Reshaping an antibody interface against CopZ

The target was the copper chaperone CopZ from Sporomusa: MGPRYMIDNSKINFTLTVEGMTCEHCKNTVESKIIALYGVDSAVADLATKTLKVDFDPNCITLRDIMAAISEEGYSADL

The starting binder was an antibody Fv: VH: EVQLVESGGGLVKPGGSLRLSCAASGYSIDDFAIHWVRQAPGKGLEWIGYIYLGAGKTHYNEKFKTRFTISVDKAKNSAYLQMNSLRAEDTAVYYCTRREDRITAFEYWGQGTLVTVSS VL: DIQMTQSPSSLSASVGDRVTITCRASEDIYGLAAWYQQKPGKVPKLLIYDANKLQTGVPSRFSGTGSGTDYTLTISSLQPEDVATYFCQQALERPLTFGQGTKLEIK

The two are predicted to dock like this:
């Protein structure tokens, strides 16, 4: 397990709406980008709802960092 | 019980240096980021930065990045704020603080230590 | 940086009054707002996190609401021990920033 793995209960759960995520490739791209961020424990996208559920460690990363990473892939994130 | 205790504040002349300490107890300092926040007399709160030893992360408010350094001594379960090139506007009570599990806000605060920068 | 602007800067109210303090963020903070109480000579105490979640041990007369850029702390029935300065804080991005404070006094 990599250094982004956390033992304590300081992790935060959010569901983001991701605009532009319309296909399985889009889903996989967003999931892969976000799970690779240091401090993210899980990232699960759902094409039907156009959502991304993320669990992250606020000691490592902010919601802004996650939203910026989605934007880098050409998508738009909102709550 | 989680406790944070600051020490090392005092009077220092402009241009001087001072190191503040934050002794943590009731948990391992590896498990949470330790933040430093200051409050000038009669003023609001200003975030300085944090260190999270468990993840090897340190972030600073850009305002302080060139003059202030945050560090941790795991063996002493303590964090430090090294302040250099101090100015009159750095006069403040300095707090170390920590989040609670699964929230983004600061639940645990030390009592604060006063730093006065004056000629 | 995200600016947090509190309103009013100070207010005076009677015991039993409903008190409302407002915080405006310079941009959407997606509900990542916290409220702190600081009594004279004391350290800040967390009241509300994530806009509307009451911290453990905080009296139920305190509540928070808001979304987007506008957030509100409400005290439903002011008590004498509520004399303090109140601060909001955004947790969306670094640097973490606080409102300038609202000083609450009893008439």
């Amino acid at each position: 397990m990599g250094p982004r793995y956390m033992i304590d209960n300081s992790k935060i759960n959010f569901t983001l709406t991701v605009e532009g995520m319309t296909c399985e490739h889009c889903k996989n791209t967003v999931e892969s980008k976000i799970i690779a961020l240091y401090g993210v424990d899980s990232a699960v996208a759902d094409l039907a709802t156009k959502t991304l559920k993320v669990d992250f460690d606020p000691n490592c990363i902010t919601l802004r960092d996650i939203m910026a990473a989605i934007s880098e892939e050409g998508y738009s994130a909102d709550l | 019980e989680v406790q944070l205790v600051e020490s090392g504040g005092g009077l220092v002349k402009p241009g001087g240096s001072l190191r503040l300490s934050c002794a943590a107890s009731g948990y391992s300092i590896d498990d949470f980021a330790i933040h430093w926040v200051r409050q000038a007399p009669g003023k609001g709160l200003e975030w300085i930065g944090y260190i999270y030893l468990g993840a090897g992360k340190t972030h600073y408010n850009e305002k302080f990045k060139t003059r202030f350094t945050i560090s941790v001594d795991k063996a002493k379960n303590s964090a430090y704020l090294q302040m250099n090139s101090l100015r009159a506007e750095d006069t403040a009570v300095y707090y170390c603080t920590r989040r609670e599990d699964r929230i983004t806000a600061f639940e645990y605060w030390g009592q604060g230590t006063l730093v006065t920068v004056s000629s | 940086d995200i600016q947090m602007t509190q309103s009013p800067s100070s207010l005076s109210a009677s015991v039993g009054d409903r008190v409302t303090i407002t915080c405006r963020a310079s941009e959407d903070i997606y509900g990542l707002a916290a409220w702190y109480q600081q009594k004279p000579g004391k350290v800040p105490k967390l009241l509300i996190y994530d806009a509307n979640k009451l911290q453990t041990g905080v009296p139920s007369r305190f509540s928070g609401t808001g979304s987007g850029t506008d957030y509100t702390l409400t005290i439903s029935s002011l008590q004498p021990e509520d004399v303090a300065t109140y601060f909001c804080q955004q947790a969306l991005e670094r640097p973490l920033t606080f409102g300038q404070g609202t000083k609450l006094e009893i008439k």

The site on CopZ included a helix bearing Leu63, Arg64, Asp65 and Met67, the loop from Asp57 to Thr62, and another loop around Asn9. Tyr38, Leu79 and the strand residues Ile12, Phe14 and Asp78 also formed part of it. Numbering is sequential along each chain. Antibody residues are marked VH or VL, and unmarked residues belong to CopZ.

All structures and outcomes here came from comparing computer predictions, and none was measured. Each design was made from the best one so far, called the parent, and judged against it.

The VL Leu92→Asn variant showed far poorer predicted binding. In the parent, this CDR-L3 leucine rested against Leu63 and Arg64 of the target helix, while its backbone hydrogen-bonded to Thr62 and Arg64. With asparagine, the antibody could not be placed reliably. A small polar amide was probably a poor cover for this greasy surface.

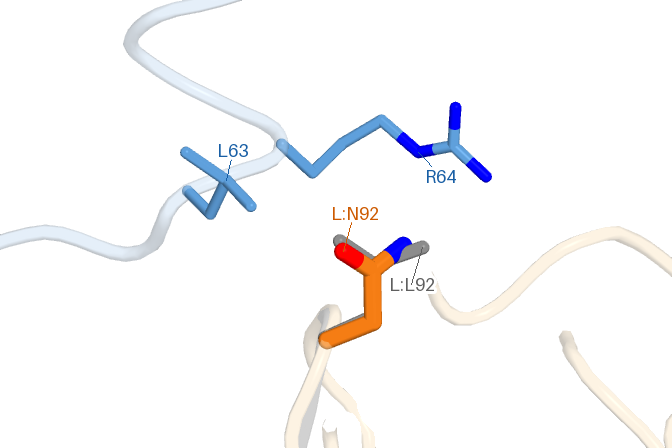
VL Leu92→Asn laid onto the parent's pose, with the old side chain gray, the new one orange, and target Leu63 and Arg64 blue. Dashes in these pictures mark polar contacts in a single prediction; some don't hold up in repeat predictions, and the text doesn't count them.

In the VL Leu92→Phe variant, the modelled bond with the target was stronger than in the parent. The ring kept the packing on Leu63 and Arg64 and the backbone hydrogen bond with Arg64, and it also reached Met67. The wider hydrophobic contact apparently outweighed the loss of hydrogen bonds to Thr62 and between VH Ala33 and Asn59. This design became the parent.

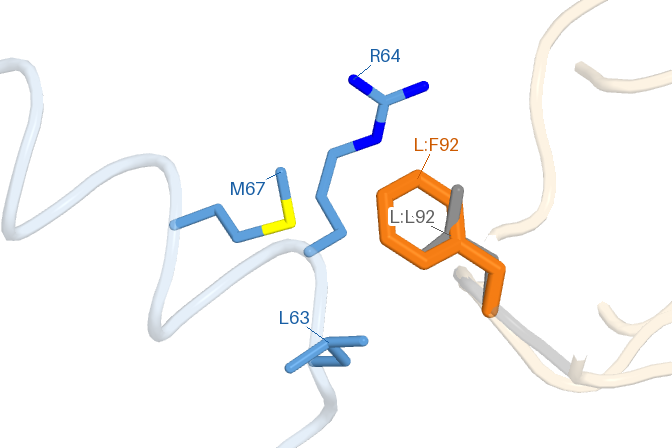
VL Leu92→Phe beside target Leu63, Arg64 and Met67.

Once VL Phe92→Tyr was introduced, the antibody became a weaker binder in the prediction. Tyrosine made the same contacts with the helix, so these did not explain the drop. One possibility is that its hydroxyl was costly to bury in nonpolar surroundings.

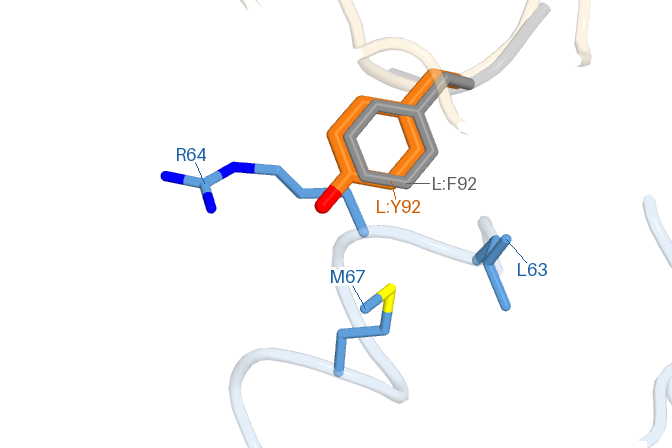
VL Phe92→Tyr with target Leu63, Arg64 and Met67.

The VL Glu93→Ala variant showed poorer computed binding. Alanine still touched Arg64 but could not form the glutamate's salt bridge to it, suggesting that the negative charge mattered here beyond simple contact.

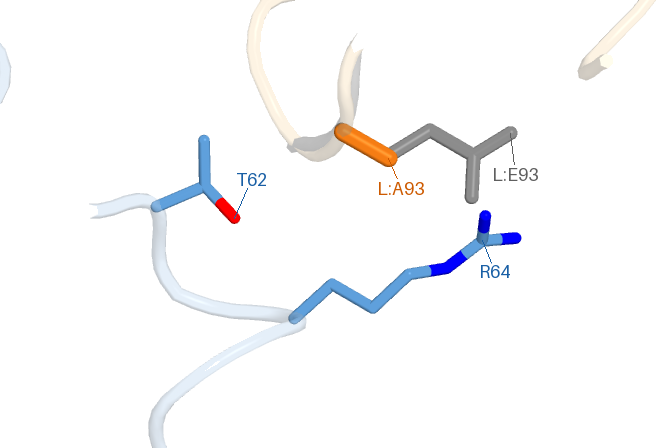
VL Glu93→Ala near target Thr62 and Arg64.

In the VH Lys57→Leu variant, binding was predicted to be stronger than in the parent. The CDR-H2 lysine had leaned on Tyr38, whereas leucine touched both Tyr38 and Cys60. A branched, uncharged side chain plausibly suited the aromatic ring and the cysteine better. The replacement was carried forward alongside VL Phe92.

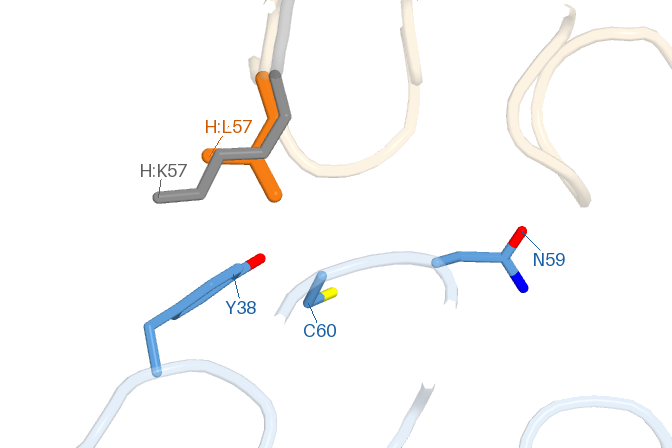
VH Lys57→Leu with target Tyr38, Asn59 and Cys60.

With VH Tyr52→Phe + VH Asp101→Phe, the antibody was predicted to become a weaker binder. VH Phe52 lay against Asn59 and Cys60, as the tyrosine had. In CDR-H3, VH Phe101 gave up the aspartate's hydrogen bond and packing with Asn9 and touched Asp8 instead. That lost polar contact was a plausible cause, although neither replacement was tested alone.

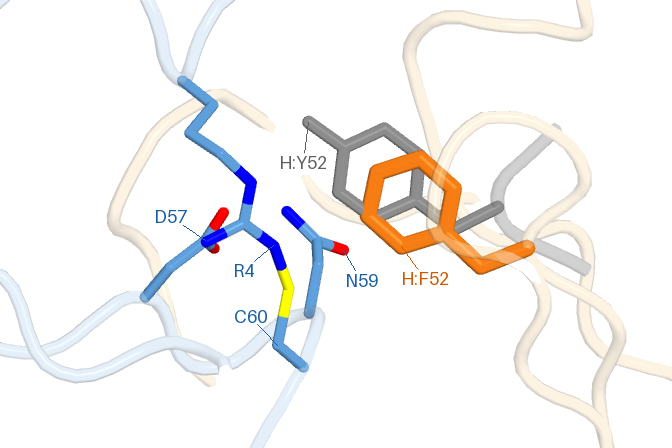
VH Tyr52→Phe among target Arg4, Asp57, Asn59 and Cys60.

The VH Arg99→Ile + VH Arg102→Gly variant showed better predicted binding. VH Arg99 had packed against Pro58 and hydrogen-bonded to its backbone, while isoleucine lay against Pro58 and Asn59 without that bond. VH Arg102 had held Asn9 through packing and a backbone hydrogen bond, while glycine only grazed the stretch from Asn9 to Ile12. These contacts offered no clear reason for the gain. Both replacements passed into the new parent.

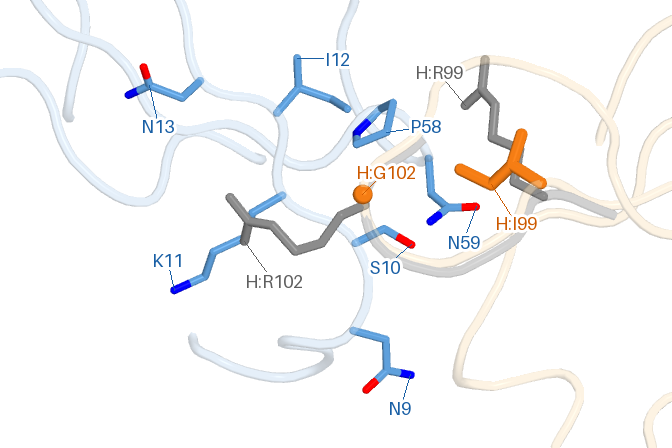
VH Arg99→Ile + VH Arg102→Gly with target Asn9 through Asn13, Pro58 and Asn59.

In the VH Ile99→Arg variant, the computed bond with the target was about as strong as in the parent. The restored arginine regained its hydrogen bond to the Pro58 backbone and gave up the packing on Asn59. Since either residue served, the preceding gain most likely came from VH Gly102, perhaps through reduced bulk or a more flexible loop. The parent kept VH Ile99.

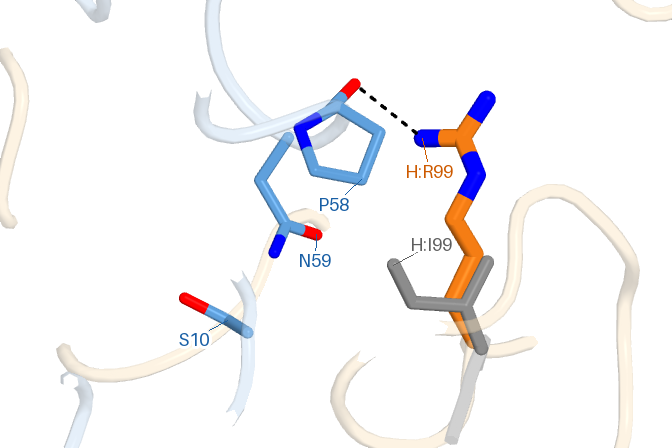
VH Ile99→Arg near target Ser10, Pro58 and Asn59.

Once VH Asp101→Ser was introduced, predicted binding became neither clearly tighter nor weaker. The aspartate's packing on Asn9 gave way to contact with Ser10 and hydrogen bonds to the backbones of Asn9 and Ser10. Elsewhere, VL Tyr30 picked up Asp78. New hydrogen bonds often just replace bonds to water, which may be why these brought no benefit, and the serine was not kept.

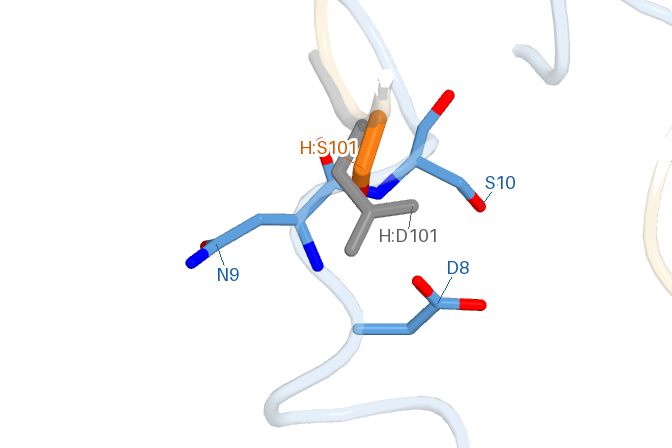
VH Asp101→Ser beside target Asp8, Asn9 and Ser10.

The VH Tyr50→His variant showed essentially unchanged modelled binding. Tyrosine had hydrogen-bonded to the backbone of Asn59, which the shorter histidine hardly reached. That bond therefore seemed to contribute little, and the parent stayed as it was.

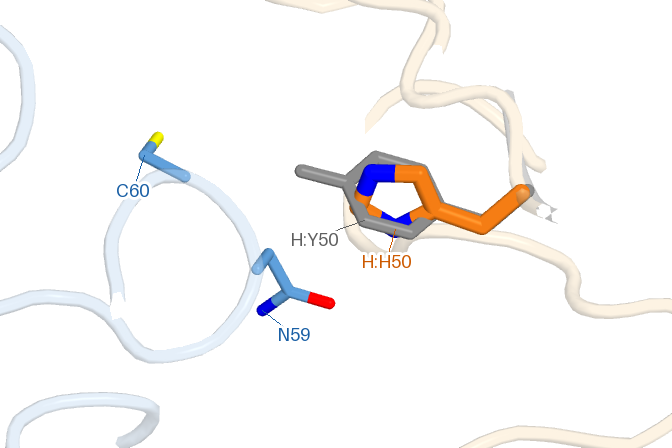
VH Tyr50→His with target Asn59 and Cys60.

In the VH Tyr52→Trp + VH Gly102→Val variant, the predicted bond was far weaker than in the parent. Tryptophan added Asp57 to the tyrosine's contacts with Asn59 and Cys60, and valine pressed on Ser10 and Lys11, which glycine had only brushed. However, VH Ala33 lost its backbone hydrogen bond to Asn59, present again in this parent, and VH Ile99 came away from Pro58 and Asn59. Extra bulk at either position may have pushed VH off that loop.

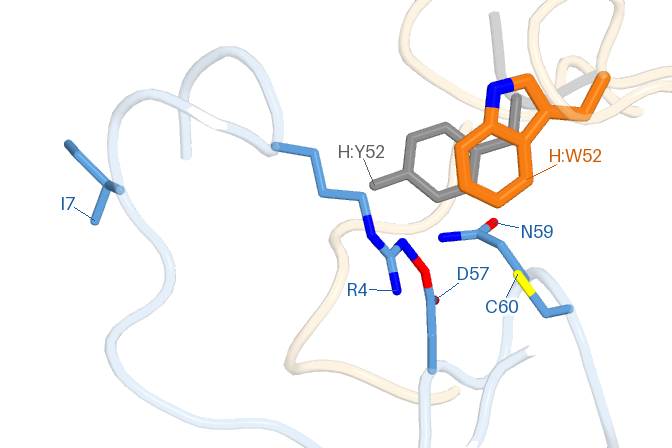
VH Tyr52→Trp among target Arg4, Ile7, Asp57, Asn59 and Cys60.

With VH Ala55→Trp + VL Glu93→Tyr, the antibody became a far weaker binder in the prediction. In the parent, VH Ala55 sat against Tyr38, and VL Glu93 packed against Arg64 and paired with its charge. The variant had no dependable binding position. Removing that charge had already hurt, and tryptophan may have crowded Tyr38, but their shares of the loss could not be separated.

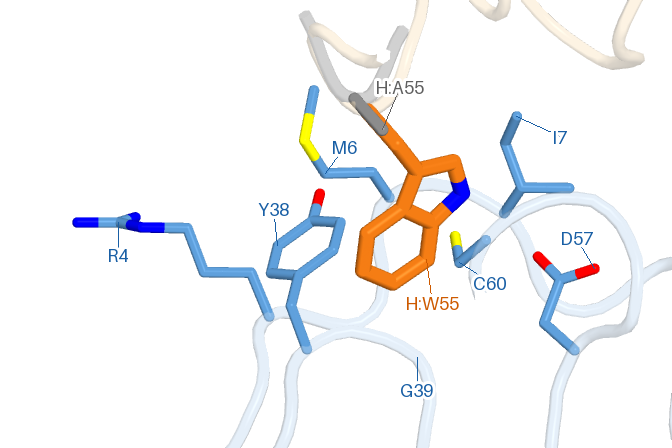
VH Ala55→Trp laid onto the parent's pose, with target residues including Tyr38, Asp57 and Cys60.

The VH Phe32→Leu variant showed poorer predicted binding. The CDR-H1 phenylalanine had rested on Asn9, whereas leucine made no consistent target contact. The VH Ala33 hydrogen bond to Asn59 also disappeared, as did the packing of VH Ile99 on Pro58 and Asn59. The ring may therefore have helped hold neighbouring antibody residues in place.

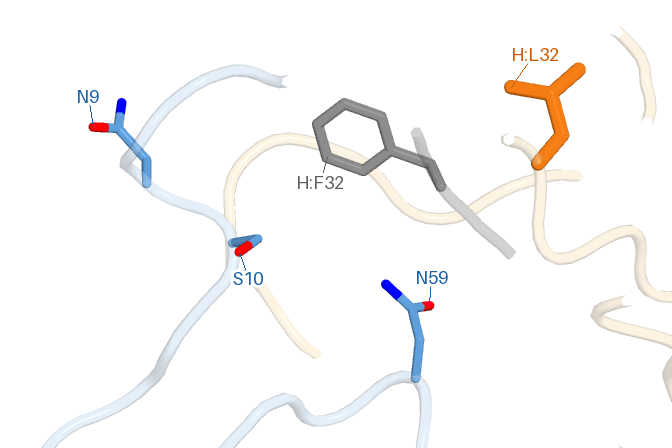
VH Phe32→Leu near target Asn9, Ser10 and Asn59.

In the VH Ala33→Val + VL Arg94→Ser variant, computed binding was far weaker than in the parent. VH Ala33 had nestled against Asn59 and bonded to it through its backbone, while VL Arg94 had lain on Thr62 and formed a salt bridge with Asp65. No trustworthy arrangement emerged for the variant. Crowding by valine, loss of the charge pair, or both could have been responsible.

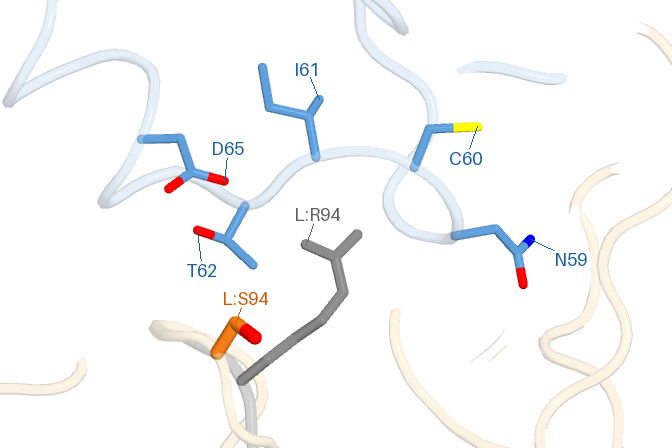
VL Arg94→Ser with target Asn59 through Thr62 and Asp65.

Once VL Glu27→Tyr was introduced, the antibody was predicted to bind about as tightly as before. The CDR-L1 glutamate's salt bridge to Arg64 vanished, and tyrosine found no lasting contact in its place. This bridge seemed to matter less than the one from VL Glu93 to the same arginine. The replacement was not carried forward.

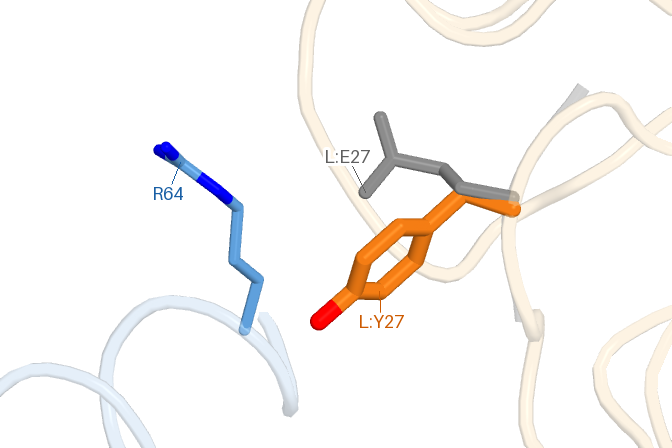
VL Glu27→Tyr with target Arg64.

The VL Tyr30→Ile variant showed poorer modelled binding. Both side chains touched Leu63, Met67 and Leu79, so the contacts left the loss unexplained. A broad ring may have covered this hydrophobic patch more fully than a compact, branched side chain.

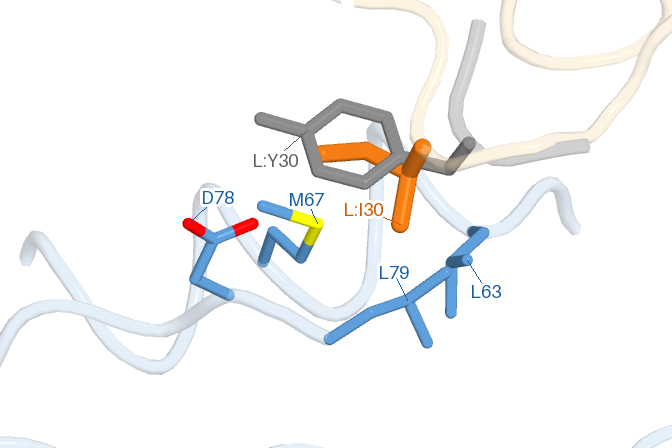
VL Tyr30→Ile beside target Leu63, Met67, Asp78 and Leu79.

The best design overall carried VL Leu92→Phe + VH Lys57→Leu + VH Arg99→Ile + VH Arg102→Gly and was predicted, with a confidently modelled interface, to bind far better than the start. Its sequence was: VH: EVQLVESGGGLVKPGGSLRLSCAASGYSIDDFAIHWVRQAPGKGLEWIGYIYLGAGLTHYNEKFKTRFTISVDKAKNSAYLQMNSLRAEDTAVYYCTRIEDGITAFEYWGQGTLVTVSS VL: DIQMTQSPSSLSASVGDRVTITCRASEDIYGLAAWYQQKPGKVPKLLIYDANKLQTGVPSRFSGTGSGTDYTLTISSLQPEDVATYFCQQAFERPLTFGQGTKLEIK

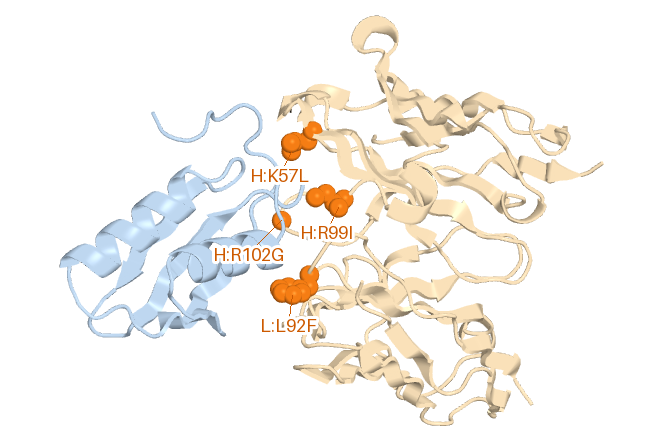
The whole final complex, with CopZ pale blue, the antibody pale orange, and side chains that differ from the start as orange spheres.

At the CopZ helix, the predictions favored aromatic cover over Leu63 and Met67: phenylalanine at VL 92, ahead of leucine, tyrosine and especially asparagine, and tyrosine over isoleucine at VL 30. They also favored a negative charge at VL 93 facing Arg64. VL Arg94 opposite Asp65 looked worth keeping, although it was only changed in a pair.

Along the target's loops, they favored leucine at VH 57 by Cys60, phenylalanine at VH 32 by Asn9, and glycine at VH 102. There was room for isoleucine or arginine at VH 99, aspartate or serine at VH 101, histidine at VH 50 and tyrosine at VL 27. Designs that enlarged VH 33, 52, 55, 101 or 102 all fared worse, though each carried two replacements. The changes to avoid appeared to be those that thinned the cover over the helix, removed the CDR-L3 charges, or lifted VH away from Pro58 and Asn59.